# Side-chain changes in a minibinder against a Panacagrimonas perspica cupin domain

The target was a cupin domain from Panacagrimonas perspica.

Target sequence: MSTKPFVVGPDQRPSALSVMGAKITPLAPEAAMSDLQVTYQTGEEGVGPPPHSHNWDESFFITKGEVLFTCDGSTSKCNAGTFVHVLGGTVHAFSFGPGGGEILEITGKGSNAIRMFTDISQESARVR

Starting binder sequence: MSRKRRKIRERLRRLQPEIARVLRNYREIFRSYGFTEKDVRNLVRAMRRMFEKAERELERRLR

Predicted starting complex, target first:
């Protein structure tokens, strides 16, 4: 476990995961982080989770392209530079808009998000 | 039939059981992370659509 600050360059990131058509790259090893889980996610148009909920908060920041974000039946077009925060228990969805997009996703320590993405990616890889 | 077409046909035949198994395993994965049964159904349905799109692309190659 890390007990000191660190820097991870783009060539030093953990291996990318394939999740529901998206490429999801942890920005640091999961074990090096104590309170946060942070991933960089990219995908082509239409890629993204359907409406769902979970008990942890989720934030994401659109770094490139656009994201169609749906919450409580309302859809917003979110361009690069937009910050979105979703409280735990809220039904939400997003998908990448025309041309695809990229986001930074942040969740708290209780989410187990990176472990979940890893399990999904490993199961997907078993389709030969 | 060409060698390439025969390989695609064999791939399509094997895909259905593999996809069914993977979708069952996805249900268990999502359940283990505390998603509701409604969310599990929606998430697995989205994964199924992704595989169905890939199958249609392979079928198009046989035409």
């Amino acid at each position: 476990m890390s007990t000191k600050p660190f820097v991870v360059g783009p060539d030093q990131r953990p291996s990318a995961l394939s999740v529901m058509g998206a490429k999801i790259t942890p920005l640091a090893p999961e074990a090096a982080m104590s309170d946060l889980q942070v991933t960089y996610q990219t995908g082509e148009e239409g890629v993204g989770p359907p409406p769902h909920s979970h008990n942890w908060d989720e934030s994401f920041f659109i770094t490139k392209g656009e994201v169609l974000f749906t919450c409580d039946g309302s859809t917003s077009k979110c361009n690069a530079g937009t910050f979105v925060h979703v409280l735990g228990g809220t039904v939400h969805a997003f998908s990448f808009g025309p041309g695809g997009g990229e986001i930074l996703e942040i969740t708290g320590k209780g989410s187990n998000a990176i472990r979940m993405f890893t399990d999904i990616s490993q199961e997907s890889a078993r389709v030969r | 039939m060409s060698r390439k077409r025969r390989k695609i046909r064999e791939r399509l035949r094997r895909l259905q059981p593999e996809i069914a198994r993977v979708l069952r395993n996805y249900r268990e994965i999502f359940r283990s992370y505390g998603f509701t049964e409604k969310d599990v159904r929606n998430l697995v349905r989205a994964m199924r659509r992704m595989f169905e799109k890939a199958e249609r692309e392979l079928e198009r190659r046989l035409r």

All structures and binding effects described here were predicted by computation rather than measured.

## Trial 1: Arg11 to Gln and Phe35 to Val

In the starting binder, Arg11 of the first helix hydrogen-bonded to the backbone of target Arg128. Phe35, in the loop between the helices, lay against target Ser53, His54, Trp56 and Met116. Changing Arg11 to Gln and Phe35 to Val rendered the binder far less potent in predicted binding. Neither new residue kept a stable contact, although binder Phe30 reached target Met116. The shorter side chains probably fell short of their partners, but the cost could not be assigned to either change.

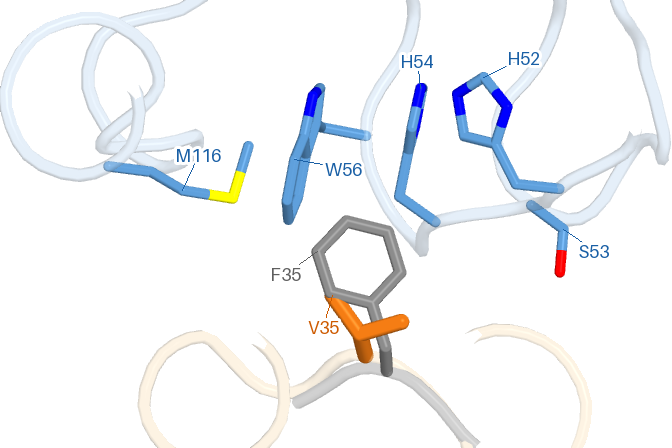
Phe35 to Val near target His52, Ser53, His54, Trp56 and Met116, with the old side chain gray, the new one orange and target residues blue. The close-ups each come from a single predicted structure, whose polar contacts are dashed; the text follows the consensus of the predictions, so the two can differ.

## Trial 2: Asn25 to Leu and Asp39 to Ser

Binder Asn25, in the first helix, touched and hydrogen-bonded to target Glu123. Asp39, in the second, rested on target His52 and bonded to both the backbone and side chain of Ser53. The variant with Leu25 and Ser39 was predicted to engage the target less strongly than the running best did. Leu25 still touched Glu123 but could not hydrogen-bond to it, while Ser39 kept His52 and only the backbone bond to Ser53. New bonds elsewhere, including from the binder to target Asn55 and Trp56, apparently did not compensate.

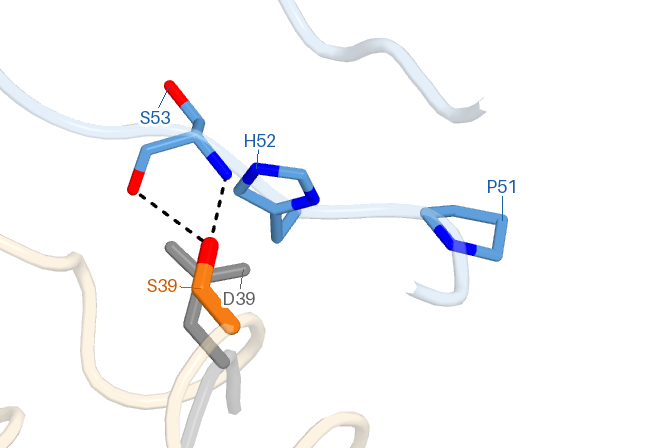
Asp39 to Ser beside target Pro51, His52 and Ser53.

## Trial 3: Arg11 to Phe and Asp39 to Asn

Binder Arg11, bonded to the backbone of target Arg128, became Phe, and Asp39, the partner of target His52 and Ser53, became Asn. Carrying both changes, the binder was predicted to bind worse than the running best. Asn39 preserved the aspartate's contacts, whereas Phe11, with no side-chain donor, only grazed Arg128. The lost hydrogen bond or the removal of either charge may have been responsible.

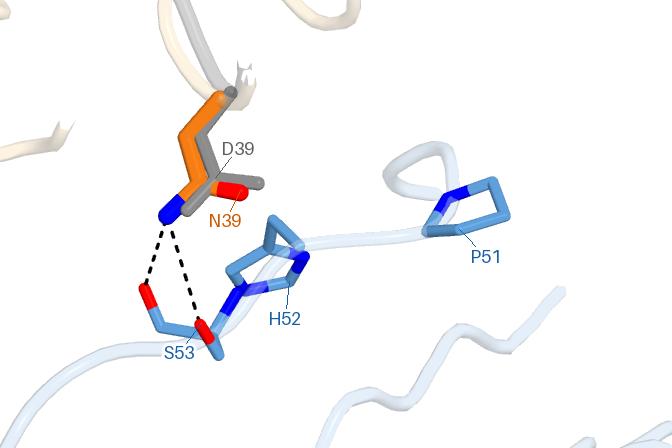
Asp39 to Asn beside target Pro51, His52 and Ser53.

## Trial 4: Glu18 to Gln and Phe35 to Pro

Binder Glu18, a first-helix residue bonded to the backbone of target Arg128, became Gln. Phe35, lying against target Ser53, His54, Trp56 and Met116, became Pro. This variant was predicted to bind less tightly than the running best. Gln18 kept the bond, but Pro35 merely brushed Ser53, and new contacts from the binder's second helix to target Met20 and Pro51 did not rescue the design. Proline may have constrained the loop, or neutralizing Glu18 may have weakened attraction to the nearby target arginines.

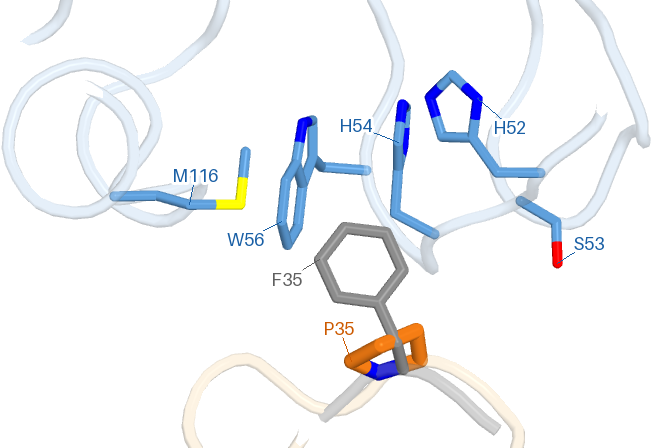
Phe35 to Pro near target His52, Ser53, His54, Trp56 and Met116.

## Trial 5: Tyr26 to Arg and Phe30 to Trp

Binder Tyr26 and Phe30, a turn apart in the first helix, both touched target Ile120. Tyr26 also met Glu123 and hydrogen-bonded to Ser124. Following the changes to Arg26 and Trp30, the target was predicted to be bound far worse than by the running best. The complex could not be modelled reliably, so its contacts were unknown. A charge beside the nonpolar Ile120, crowding by the larger ring, or both could have disrupted the fit.

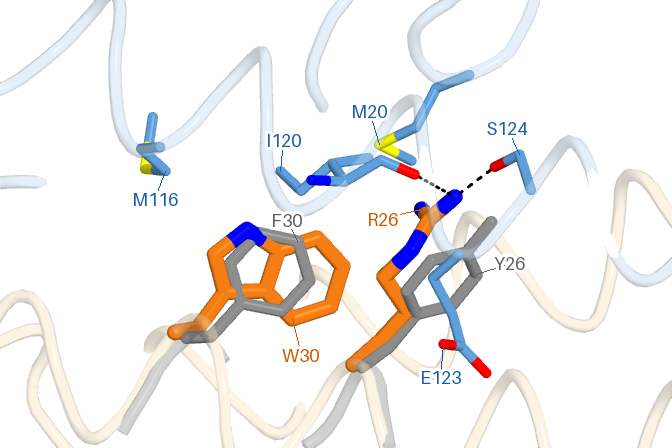
Tyr26 to Arg and Phe30 to Trp, with target Met20, Met116, Ile120, Glu123 and Ser124.

## Trial 6: Met50 to Ile

Binder Met50, in the second helix, touched target Met20. Changing it to Ile rendered the binder neither more nor less potent in predicted binding, and the starting design remained the running best. Ile50 retained the contact, binder Leu43 also reached Met20, and Phe35 left target Trp56. The contact with Met20 did not appear to require methionine's particular shape.

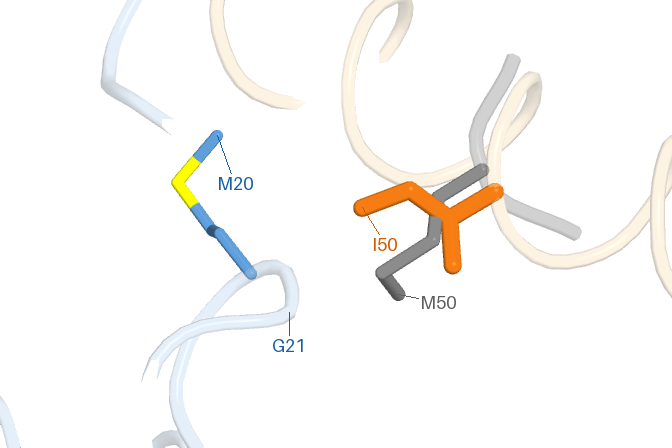
Met50 to Ile beside target Met20 and Gly21.

## Trial 7: Tyr33 to Met and Leu43 to Phe

Binder Tyr33, late in the first helix, lay against target Asn112, Arg115 and Met116 and hydrogen-bonded to Asp119. Leu43, in the second, touched target Pro50 and His52. The variant with Met33 and Phe43 engaged the target less strongly in the prediction than the running best did. Phe43 kept the leucine's partners. Met33 held Asn112 and Met116 and reached Trp56, but gave up Arg115 and Asp119. Loss of the tyrosine hydroxyl was a plausible cause, although the bulkier Phe43 may have contributed, and binder Asp39 also lost its bond to the side chain of target Ser53.

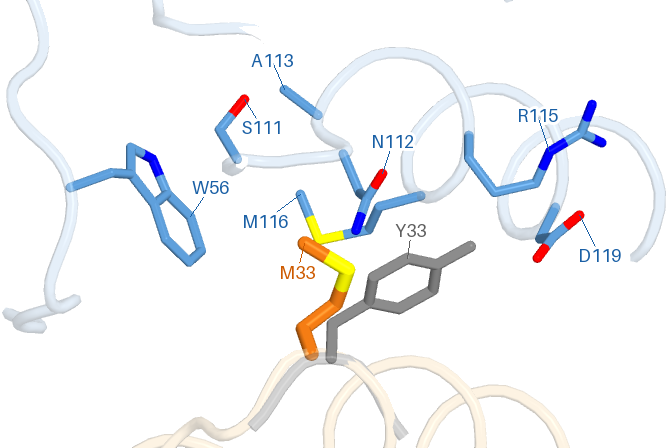
Tyr33 to Met among target Trp56, Asn112, Arg115, Met116 and Asp119.

## Trial 8: Leu15 to Ile and Met47 to His

Binder Leu15, in the first helix, only skimmed target Val127 and Arg128, while Met47, in the second, touched target Met20. Carrying Ile15 and His47, the binder was predicted to bind better, and it became the running best. Ile15 settled against Val127, and His47 kept Met20. Binder Ile19, Phe30 and Ala46 gained contacts with target Val127, Met116 and Met20, respectively, while Tyr26 lost its hydrogen bond to target Ser124. Closer nonpolar packing probably accounted for the gain, though neither change was tested alone.

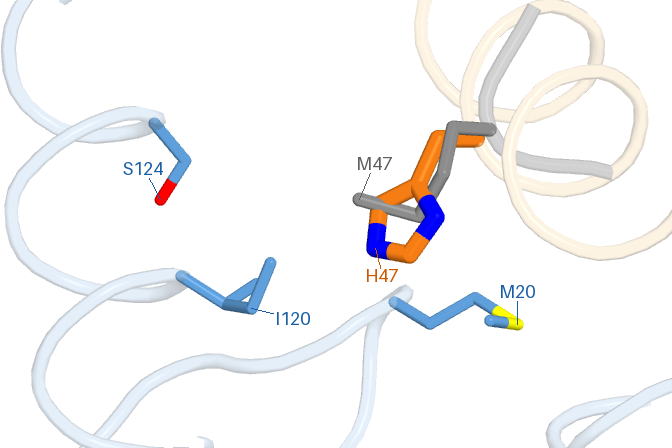
Met47 to His near target Met20, Ile120 and Ser124.

## Trial 9: Arg11 to Ser and Phe51 to Ile

Binder Arg11, now only marginally touching target Arg128, became Ser. Phe51, which met target Val127 from the second helix, became Ile. This variant was predicted to bind far less tightly than the running best. Neither new residue held a contact, and binder Ile19 and Ala46 came away from target Val127 and Met20. Removing the long aromatic side chain may have loosened the cluster around Val127, but a role for the lost arginine could not be excluded.

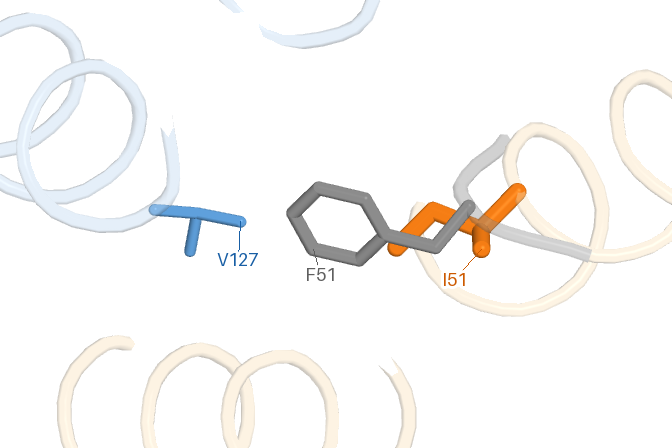
Phe51 to Ile near target Val127.

## Trial 10: Tyr26 to Leu

Binder Tyr26 still lay against target Ile120, Glu123 and Ser124, though without its hydrogen bond. Following its change to Leu, the target was predicted to be bound better, and this variant became the running best. Leu26 kept Ile120 and Glu123, while binder Phe51 reached Ser124. Binder Ile29 and Phe30 lost contact with target Ile120 and Met116, respectively. A compact nonpolar side chain probably suited the surface by Ile120 better than a ring whose hydroxyl had lost its target partner.

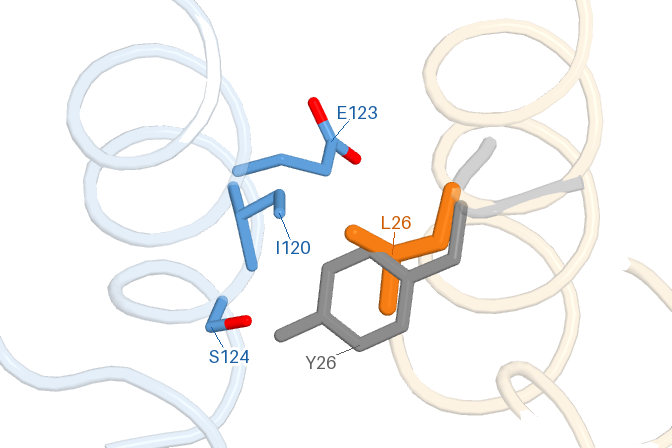
Tyr26 to Leu beside target Ile120, Glu123 and Ser124.

## Trial 11: Met50 to Glu

Binder Met50, still against target Met20, was changed to Glu. This left predicted binding about as potent as before, and the change was not kept. Glu50 maintained the contact, and binder His47 reached target Ile120. As Ile had also been tolerated, the position was probably exposed enough for a side chain to touch Met20 while leaving a charged tip in solvent.

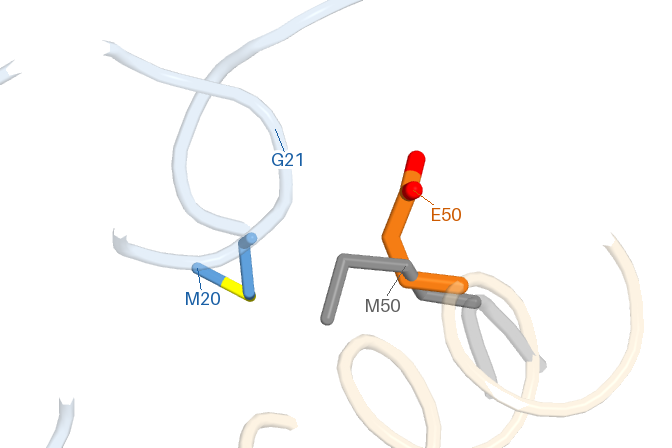
Met50 to Glu beside target Met20 and Gly21.

## Trial 12: Val22 to Lys

Binder Val22, in the first helix, nestled against target Glu123, Arg126 and Val127. The Lys22 variant was predicted to engage the target less strongly than the running best did. Lysine exchanged that packing for hydrogen bonds to the backbone of Glu123 and Ala125, and binder Arg11 bonded to the backbone of Val127. These bonds probably failed to repay the loss of a snug nonpolar fit and the placement of a positive charge near Arg126.

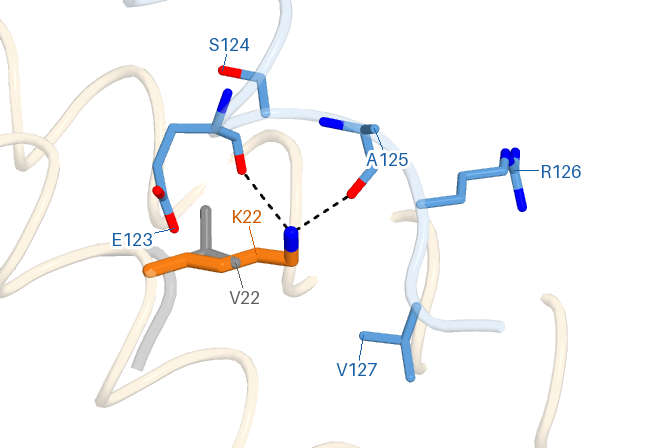
Val22 to Lys among target Glu123, Ser124, Ala125, Arg126 and Val127.

## Trial 13: Arg11 to Leu and Ile19 to Gly

Binder Arg11 grazed target Arg128, and Ile19, further along the first helix, rested on target Val127. Carrying Leu11 and Gly19, the binder was predicted to bind far worse than the running best. Leu11 remained marginal, and Gly19 scarcely reached Val127. Binder Val22 and Phe51 also lost target Arg126 and Ser124, respectively. Glycine removes a side chain and tends to destabilize helices, making it the likelier cause, although it was not tested alone.

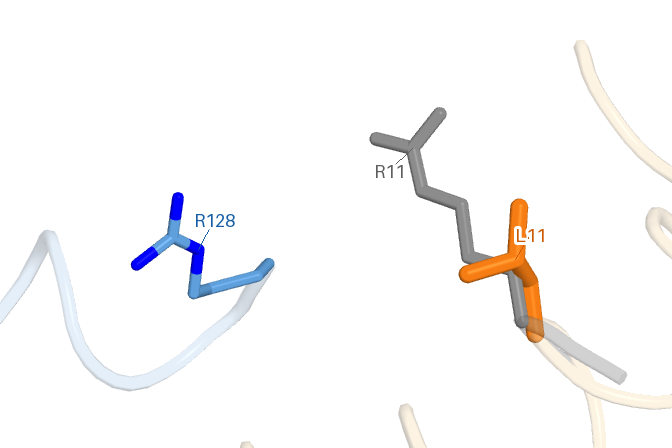
Arg11 to Leu near target Arg128, with the old binder laid onto the new pose.

## Trial 14: Arg11 to Lys and Ile15 to Glu

Binder Arg11, at the fringe of target Arg128, became Lys, and Ile15, against target Val127, became Glu. The variant was predicted to bind less tightly than the running best. Lys11 hydrogen-bonded to the backbone of Arg128, and Glu15 still touched Val127. The contacts thus offered no clear explanation, though a carboxylate may have been a poorer neighbor for valine than isoleucine was.

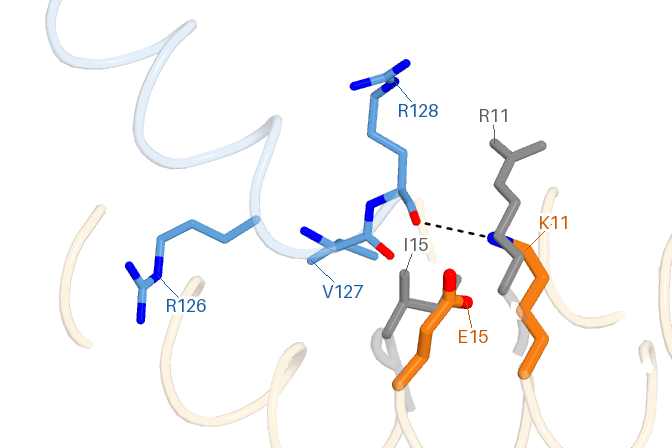
Ile15 to Glu and Arg11 to Lys near target Arg126, Val127 and Arg128.

## Trial 15: Phe35 to Ile

In the running best, binder Phe35 touched target His54 and Met116. Following its change to Ile, the target was predicted to be bound about as well, and Phe35 was retained. Ile35 only brushed target Ser53, His54 and Trp56, while binder Tyr33 gained packing against target Asp119. The ring appeared dispensable in this design, perhaps because Tyr33 compensated.

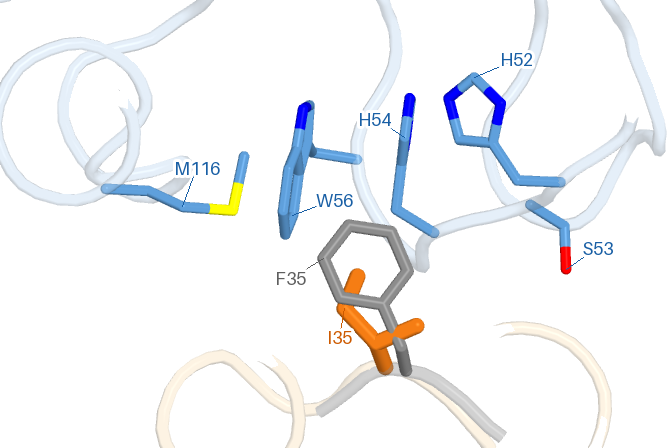
Phe35 to Ile near target His52, Ser53, His54, Trp56 and Met116.

## Trial 16: Phe35 to Thr

Binder Phe35, against target His54 and Met116, was next changed to Thr. This rendered the binder neither more nor less potent in predicted binding, and the running best stood. Thr35 made no lasting contact, and binder Ile19 left target Val127, but Tyr33 gained packing against target Asp119 and a bond to the backbone of Arg115. This tolerance suggested that the losses with Val35 and Pro35 could have arisen from their accompanying changes, the earlier background or, for proline, loop geometry.

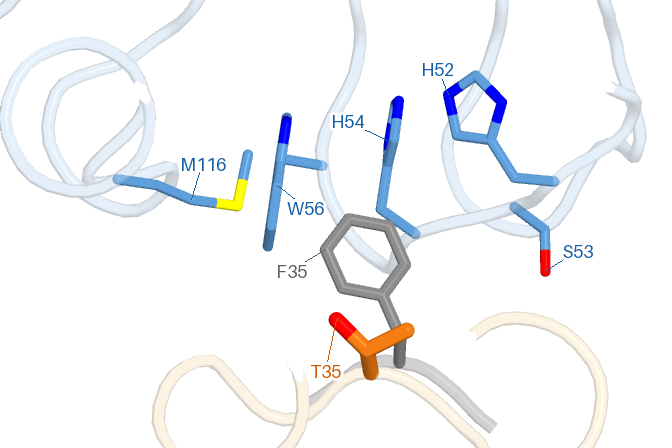
Phe35 to Thr near target His52, Ser53, His54, Trp56 and Met116.

## Trial 17: Ala20 to Pro and Ala46 to Val

Binder Ala20, in the first helix, had no stable target contact, while Ala46, in the second, touched target Pro50. The variant with Pro20 and Val46 was predicted to engage the target more strongly, and it became the running best. Val46 spanned target Met20 and Pro50, plausibly filling nonpolar space that alanine had left open. Binder Glu18 gained a salt bridge to target Arg126, although binder Arg21 also approached that positive charge and Asp39 lost its bond to the side chain of target Ser53. Pro20 made no contact but may have bent the helix, so the credit could not be divided.

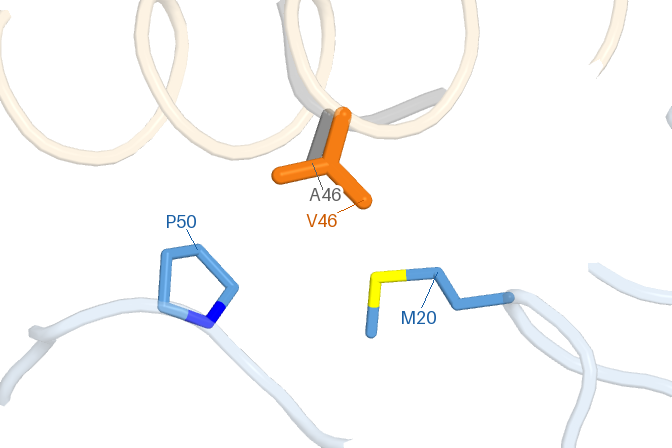
Ala46 to Val beside target Met20 and Pro50.

## The final design and the target's preferences

The best design overall carried Leu15 to Ile, Ala20 to Pro, Tyr26 to Leu, Ala46 to Val and Met47 to His. It was predicted to bind far better than the starting design, with a confidently modelled interface.

Final binder sequence: MSRKRRKIRERLRRIQPEIPRVLRNLREIFRSYGFTEKDVRNLVRVHRRMFEKAERELERRLR

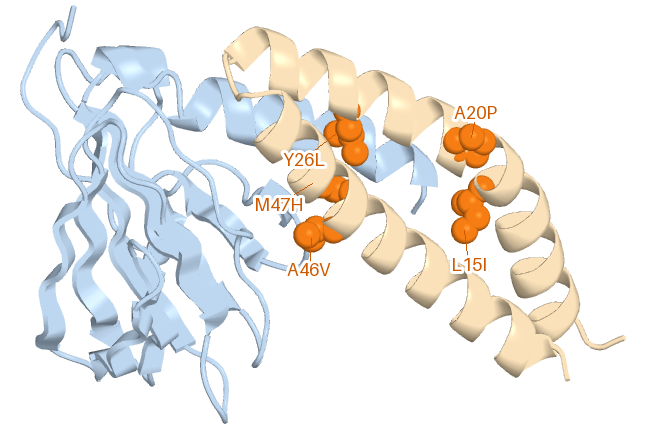
The whole final complex, with the target pale blue, the binder pale orange and side chains that differ from the start as orange spheres.

The predictions favored nonpolar packing along the target helix running from Ile120 to Val127. Binder Ile15, Ile19, Val22 and Phe51 surrounded Val127, while Leu26 and Phe30 covered Ile120. Of these, single changes directly supported Leu over Tyr at position 26 and Val over Lys at 22. On the binder's second helix, Leu43 and Val46 spanned target Met20 and Pro50, with His47 also against Met20.

The favored designs also retained polar partners, though none was tested alone: binder Glu18 for target Arg126, Asn25 for Glu123, Tyr33 for Asp119 and Asp39 for the backbone of Ser53. Binder position 50 tolerated Ile or Glu, and position 35 tolerated Ile or Thr, without predicted gain.

The predictions argued against charges at binder positions 15, 22 and 26, smaller side chains at 19 and 51, and added bulk at 30, although all but Lys22 were tested in pairs. Every variant replacing binder Arg11 also fared worse, always alongside another change, so keeping it was the cautious choice.